Scientist: The target is a DUF1697 domain-containing protein from Euryhalocaulis: MTVYIALLRGVNVGGHNKLPMKELTELCARLGLEDVRTYIQSGNIVFRSSIPPSDIAASIHAGIAERFGFDIPVIVFDADEWGRILSACPYGALAAEEPAKVLVTLLDGKPAESQLEKLSGVVSGDEAFHLDGRALYLRLPQGAGRSKLAARVAAANFKTPATARNWRTMLKLEEMAQGLDG

The starting design is a 68-residue minibinder: SAEYRRARRQAKEYLRKAREVFGLSNAELAKMSKKELENAIRIAAKMLGYEDEKMEINMDMSREVLRQ

Predicted complex (target, then binder):
Amino acid sequence: MTVYIALLRGVNVGGHNKLPMKELTELCARLGLEDVRTYIQSGNIVFRSSIPPSDIAASIHAGIAERFGFDIPVIVFDADEWGRILSACPYGALAAEEPAKVLVTLLDGKPAESQLEKLSGVVSGDEAFHLDGRALYLRLPQGAGRSKLAARVAAANFKTPATARNWRTMLKLEEMAQGLDG
Amino acid sequence: SAEYRRARRQAKEYLRKAREVFGLSNAELAKMSKKELENAIRIAAKMLGYEDEKMEINMDMSREVLRQ
């Protein structure tokens, strides 16, 4: 049994893609996922399974489509990879002091290079980004609401499924995954 | 009215997503200009992966919710 974290894209936004977390948990249990937990309403799922990660993503995706009628991409990480993503964050001081000002865009695959070039063009002040594997780290010390970098990442077409979480959520999901690793 | 209650619920849901993505309090959102708040809501939705091309955001309702 391996502990996994699954992220859904674009659920429960302003009354769109309504996906009650209790029904999501029940669906995941019917798919054979064990000890299913969710965190907030953004589609964060922590569970145990012996199924390969690509089959997990496909099963959740198909289950949501059948039950709710939504075509929702699913991005899956095992707990070891999640821990490595947290450890590799280059913005540790800001992440420790103001975790809400560090965002991570989690990717299913490699992002399109042209989109990374566009990000470089809008970096200003003490904002920064760093791509490492399936994680695009954003340093936003002035917050996201006035950030051209945040706006460009939000508008980017990476040619692979992507969804963002703030650092506080990243830490909580690691905590929840550690709680199952026993 | 039913229309008012639906608009208020939607505004609350949009604001929740902005808080969740950016880790902001309602007090911090309330300090934003109307334009900054609308941008934050749209950016948050897109960062979660939701396409916002048809999002109609009732900014008067959003700011009313924050005052409460």

Where do they meet?

Colleague: Binder helix 1 lies along the target's Asn12–Gly15 loop and reaches its Ile40–Ser42 loop. From helix 3, binder Met47 sits in a hydrophobic pocket lined by target Leu103, Ala150, Val153, Ala154 and Ala164. All structures and binding outcomes here are computed, not measured. Each candidate is compared with the reference, the best design so far.

Scientist: True or false: E36D/M47I and the reference are predicted to bind about equally.

Colleague: False; the candidate does worse. Binder Asp36 keeps the salt bridge to target Arg146, but Ile47 loses target Leu103, Ala150 and Val153. The shorter, branched side chain probably underfills the pocket.

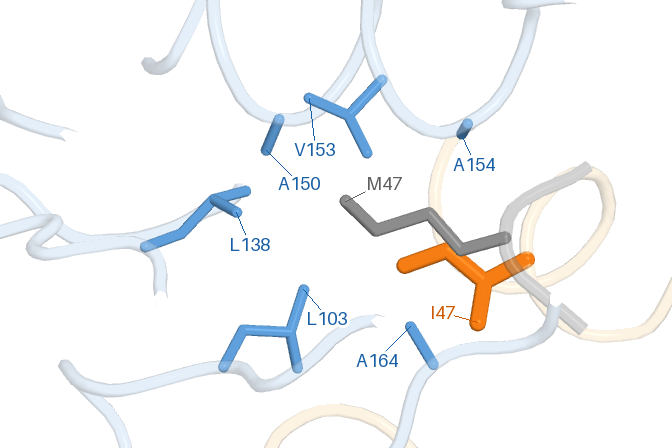
M47I beside target Leu103, Ala150 and Val153, with the old side chain gray, the new one orange and target residues blue. Each close-up shows one of several predicted models, with close polar atoms joined by dashes; the text goes by what most predictions agree on, which may be fewer bonds.

Scientist: Up, down or flat: predicted binding after E20M/M47Q?

Colleague: Sharply down, with no reliable pose. Methionine cannot replicate binder Glu20's hydrogen bond to target Ser42, and glutamine brings a polar amide to the hydrophobic pocket. Either could be responsible.

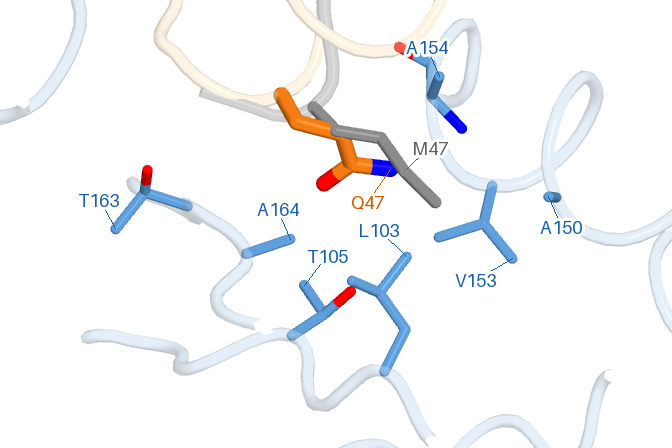
M47Q near target Leu103, Val153 and Ala164.

Scientist: Does Y14F/R16M/F22R weaken or strengthen the modelled association?

Colleague: It weakens it greatly, and the binder's placement becomes uncertain. In the reference, binder Tyr14 rests on target Val13 and Gly14, Arg16 grazes target Gln41, and Phe22 lies against target Ala144. A charge at that last, nonpolar contact may be costly.

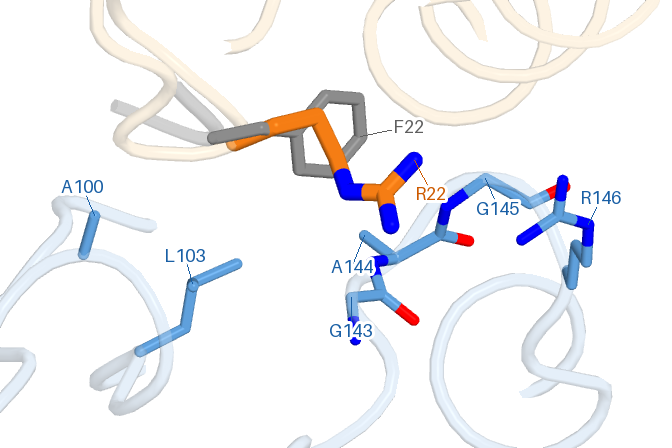
F22R laid onto the earlier design's pose, near target Leu103, Ala144 and Arg146.

Scientist: Should I expect E13D/R16M to leave binding intact, or change it?

Colleague: Expect it roughly intact. Binder Asp13 still hydrogen-bonds to the backbone of the target's glycine loop, and Met16 leans on target Gln41. This suggests that Y14F or F22R caused the previous drop.

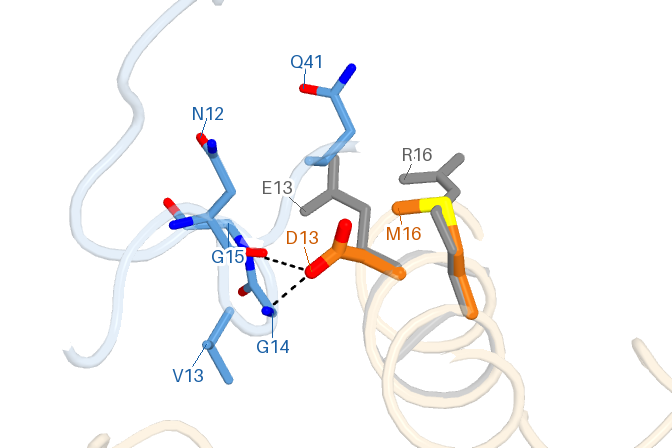
E13D/R16M beside target Gly14, Gly15 and Gln41.

Scientist: With K17I/M47F, would you predict a stronger or weaker binder?

Colleague: Stronger, and it becomes the reference. Binder Phe47 touches the same pocket residues as methionine, and its rigid ring may fill the space better. Ile17 keeps target Val13 but gives up lysine's hydrogen bonds, while binder Arg16 and Glu20 gain bonds to the target backbone nearby. Neither substitution can take sole credit.

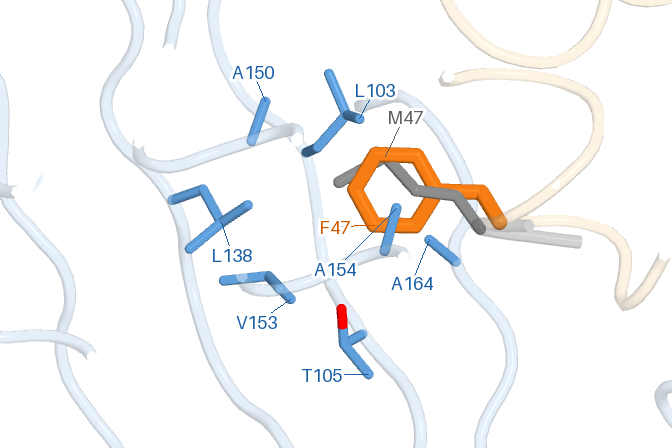
M47F among target Leu103, Ala150, Val153 and Ala164.

Scientist: Could R16Q/F22Y/L48W weaken the interaction?

Colleague: Unlikely; the prediction stays similar. Binder Tyr22 keeps the ring's contacts with target Leu103 and Ala144, and Trp48 extends to target Gln41 and Ser42. However, binder Gln16 loses the hydrogen bond to target Asn12, and Glu20 loses one to target Ser42. Gains and losses may cancel, and the reference stands.

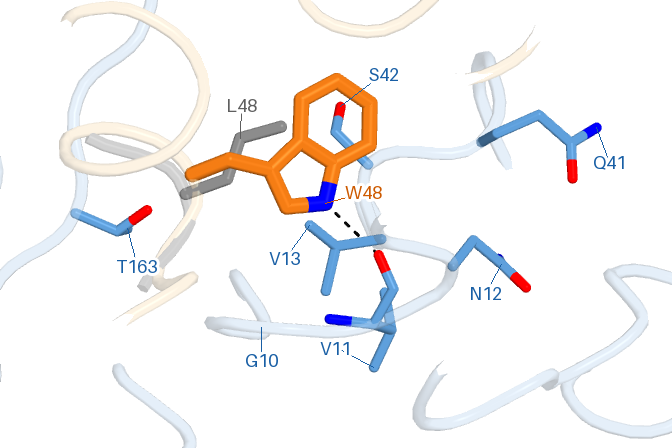
L48W near target Gly10, Val13, Gln41 and Ser42.

Scientist: I17L/F22I/G49Q matches the reference in predicted binding: true or false?

Colleague: False; it is far worse. Binder Leu17 still meets target Val13, and Gln49 now lies against target Arg9, but Ile22 no longer reaches target Leu103. Losing the ring may matter, as may replacing a flexible glycine just after helix 3.

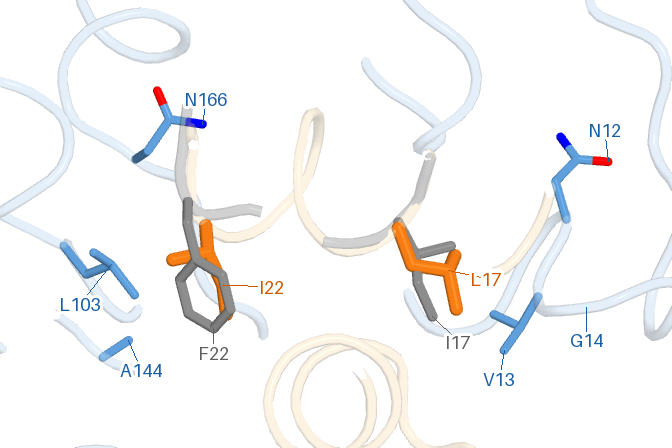
F22I/I17L near target Val13, Leu103 and Ala144.

Scientist: And computed binding after F47K/L48F/G49W: up, down or flat?

Colleague: Far down. Binder Lys47 leaves the pocket for target Arg9, plausibly because burying its charge is costly. Phe48 loses the backbone hydrogen bond to target Gly10 and shifts toward target Pro161, while Trp49 only brushes target Val13.

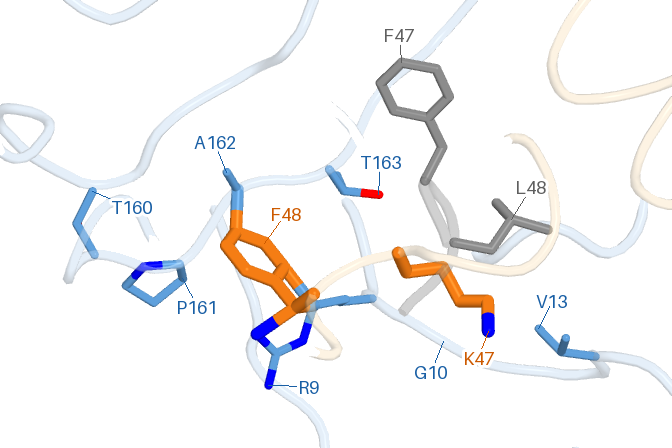
F47K/L48F near target Arg9, Gly10 and Pro161.

Scientist: Is E20A/F47I predicted to strengthen or weaken the association?

Colleague: To weaken it greatly. Binder Ala20 loses glutamate's contacts with target Ile40, Gln41 and Ser42, leaving just its backbone bond to target Asn166. Ile47 again falls short of target Leu103, Ala150 and Val153. Both losses probably contribute.

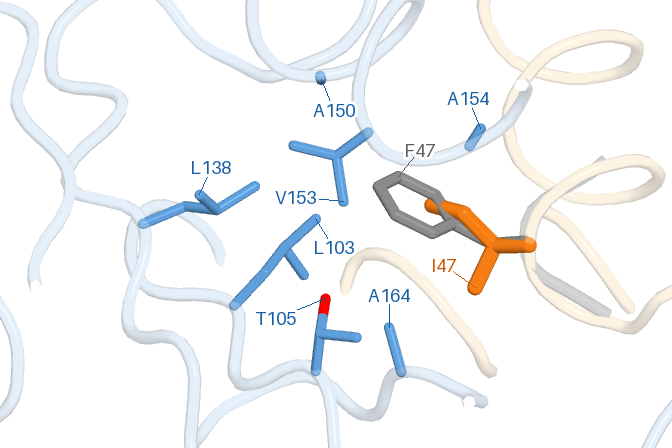
F47I beside target Leu103, Val153, Ala154 and Ala164.

Scientist: Should I expect R16E/F47W to preserve binding or change it?

Colleague: Expect a change for the worse. Binder Trp47 fills the pocket and even reaches target Leu138, but Glu16 loses arginine's hold on target Asn12 and Gln41. Binder Glu20 and Val21 also lose hydrogen bonds, so the larger ring may displace helix 1.

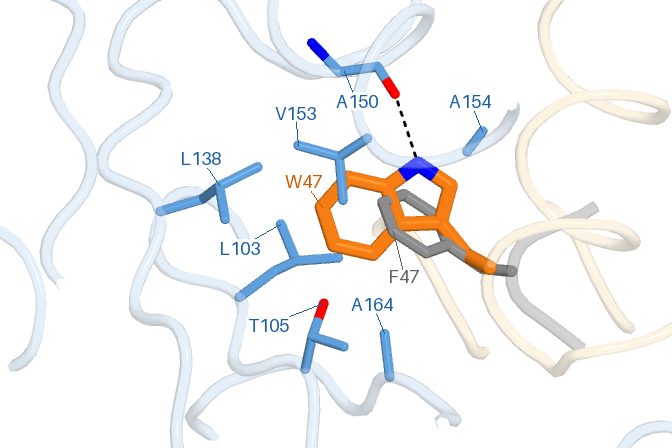
F47W among target Leu103, Leu138, Ala150 and Val153.

Scientist: Would I17A/N39S make a stronger or weaker binder?

Colleague: Neither; it is predicted to be comparable, so the reference stays. Binder Ala17 lets go of target Val13, while Ser39 gains a hydrogen bond to the backbone of target Gly145. Isoleucine's contact seems dispensable, unless the serine compensates.

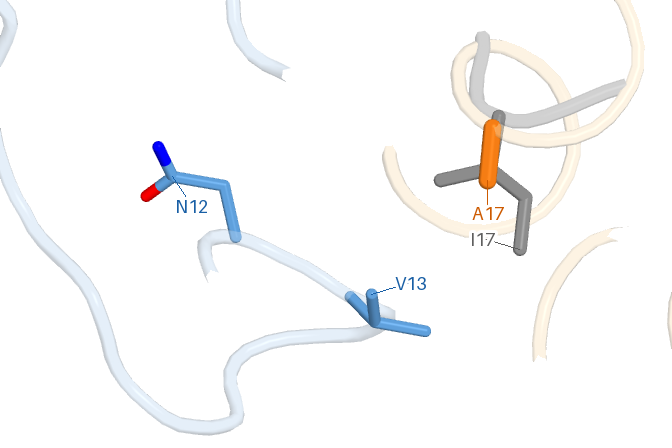
I17A beside target Asn12 and Val13.

Scientist: Could E28D/A45M weaken the interaction?

Colleague: Unlikely; it is predicted to strengthen it, and becomes the reference. Binder Ala45 only grazes target Val13, whereas methionine's longer side chain covers both Val13 and Gly14. That is the likelier cause, since binder position 28, in helix 2, makes no lasting target contact with either residue.

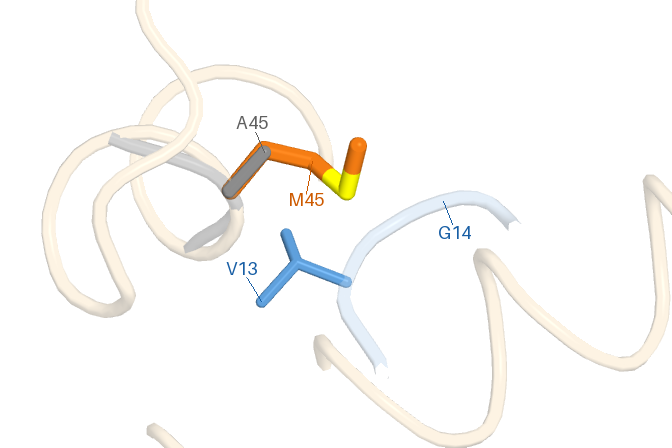
A45M beside target Val13 and Gly14.

Scientist: True or false: M45Q/Y50G/E51T and the reference have about equal predicted binding.

Colleague: False; the candidate does better and becomes the reference. Binder Gln45 keeps target Val13, Gly50 gives up tyrosine's packing on target Val13 and His16, and Thr51 drops a salt bridge to target Arg9. Those losses don't explain the gain. Perhaps helix 3 settles better, since binder Lys46 now reaches target Ala155 and Phe47 gains a backbone bond to target Ala164.

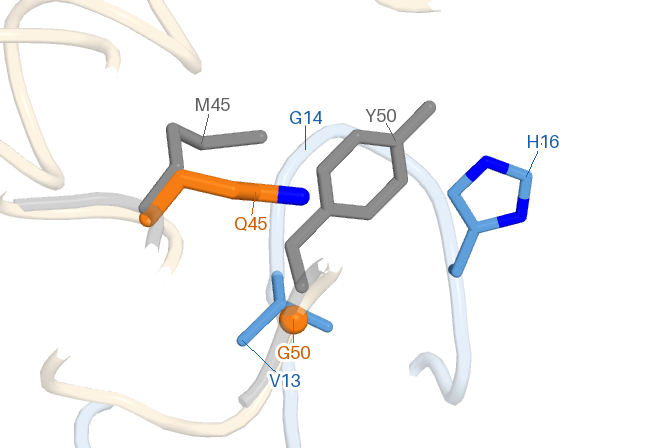
M45Q/Y50G near target Val13, Gly14 and His16.

Scientist: Does predicted binding go up, down or stay flat after Q45K/F47W?

Colleague: Steeply down. Binder Lys45 still touches target Val13, and Trp47 again reaches target Leu138, but the backbone bond to target Ala164 disappears, as does binder Lys46's contact with target Ala155. Tryptophan may be too bulky, though the added charge could also matter.

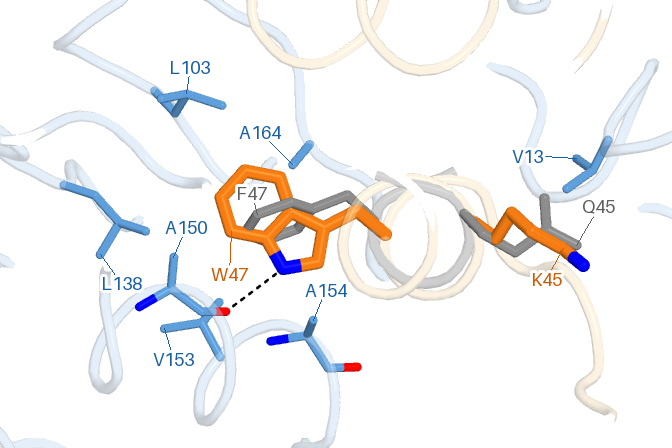
F47W/Q45K near target Val13, Leu138, Ala150 and Ala164.

Scientist: Does V21K/E36A weaken or strengthen the modelled association?

Colleague: It weakens it greatly. Binder Lys21 loses valine's backbone-to-backbone bond with target Asn166 and puts a positive charge near target Arg165. Ala36 retains little of glutamate's contact with target Gly145 and Arg146. Repulsion and lost packing are both plausible causes.

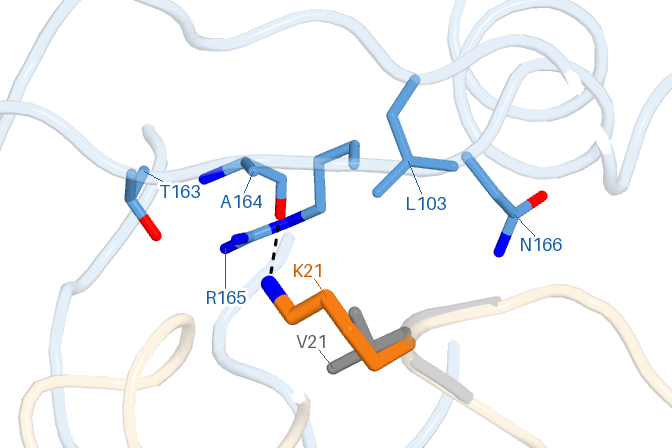
V21K beside target Ala164, Arg165 and Asn166.

Scientist: Which design is best overall?

Colleague: The one carrying K17I/E28D/A45Q/M47F/Y50G/E51T. It has a confidently modelled interface and is predicted to bind far better than the start: SAEYRRARRQAKEYLRIAREVFGLSNADLAKMSKKELENAIRIAQKFLGGTDEKMEINMDMSREVLRQ

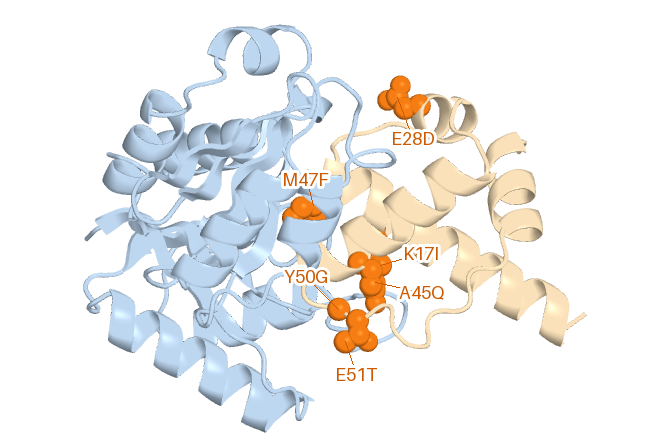
The final complex, with the target pale blue, the binder pale orange and side chains that differ from the start as orange spheres.

Scientist: So what does this target want from a binder?

Colleague: The predictions favor phenylalanine at binder position 47, in the hydrophobic pocket; every candidate with isoleucine, glutamine, lysine or tryptophan there fares worse. They favor an aromatic ring at 22 against target Leu103 and Ala144, glutamate at 20 for the target's Ile40–Ser42 loop, and an uncharged side chain at 45 long enough to reach target Val13. Binder Val21 and Leu48 supply backbone bonds to target Asn166 and Gly10, and an acidic residue at 36 suits target Arg146. Binder positions 13, 16 and 17 look more forgiving.

They disfavor positive charge at binder positions 21, 22 and 47, and replacing binder Gly49 with something large. Because the substitutions come in groups, each of these preferences remains an inference.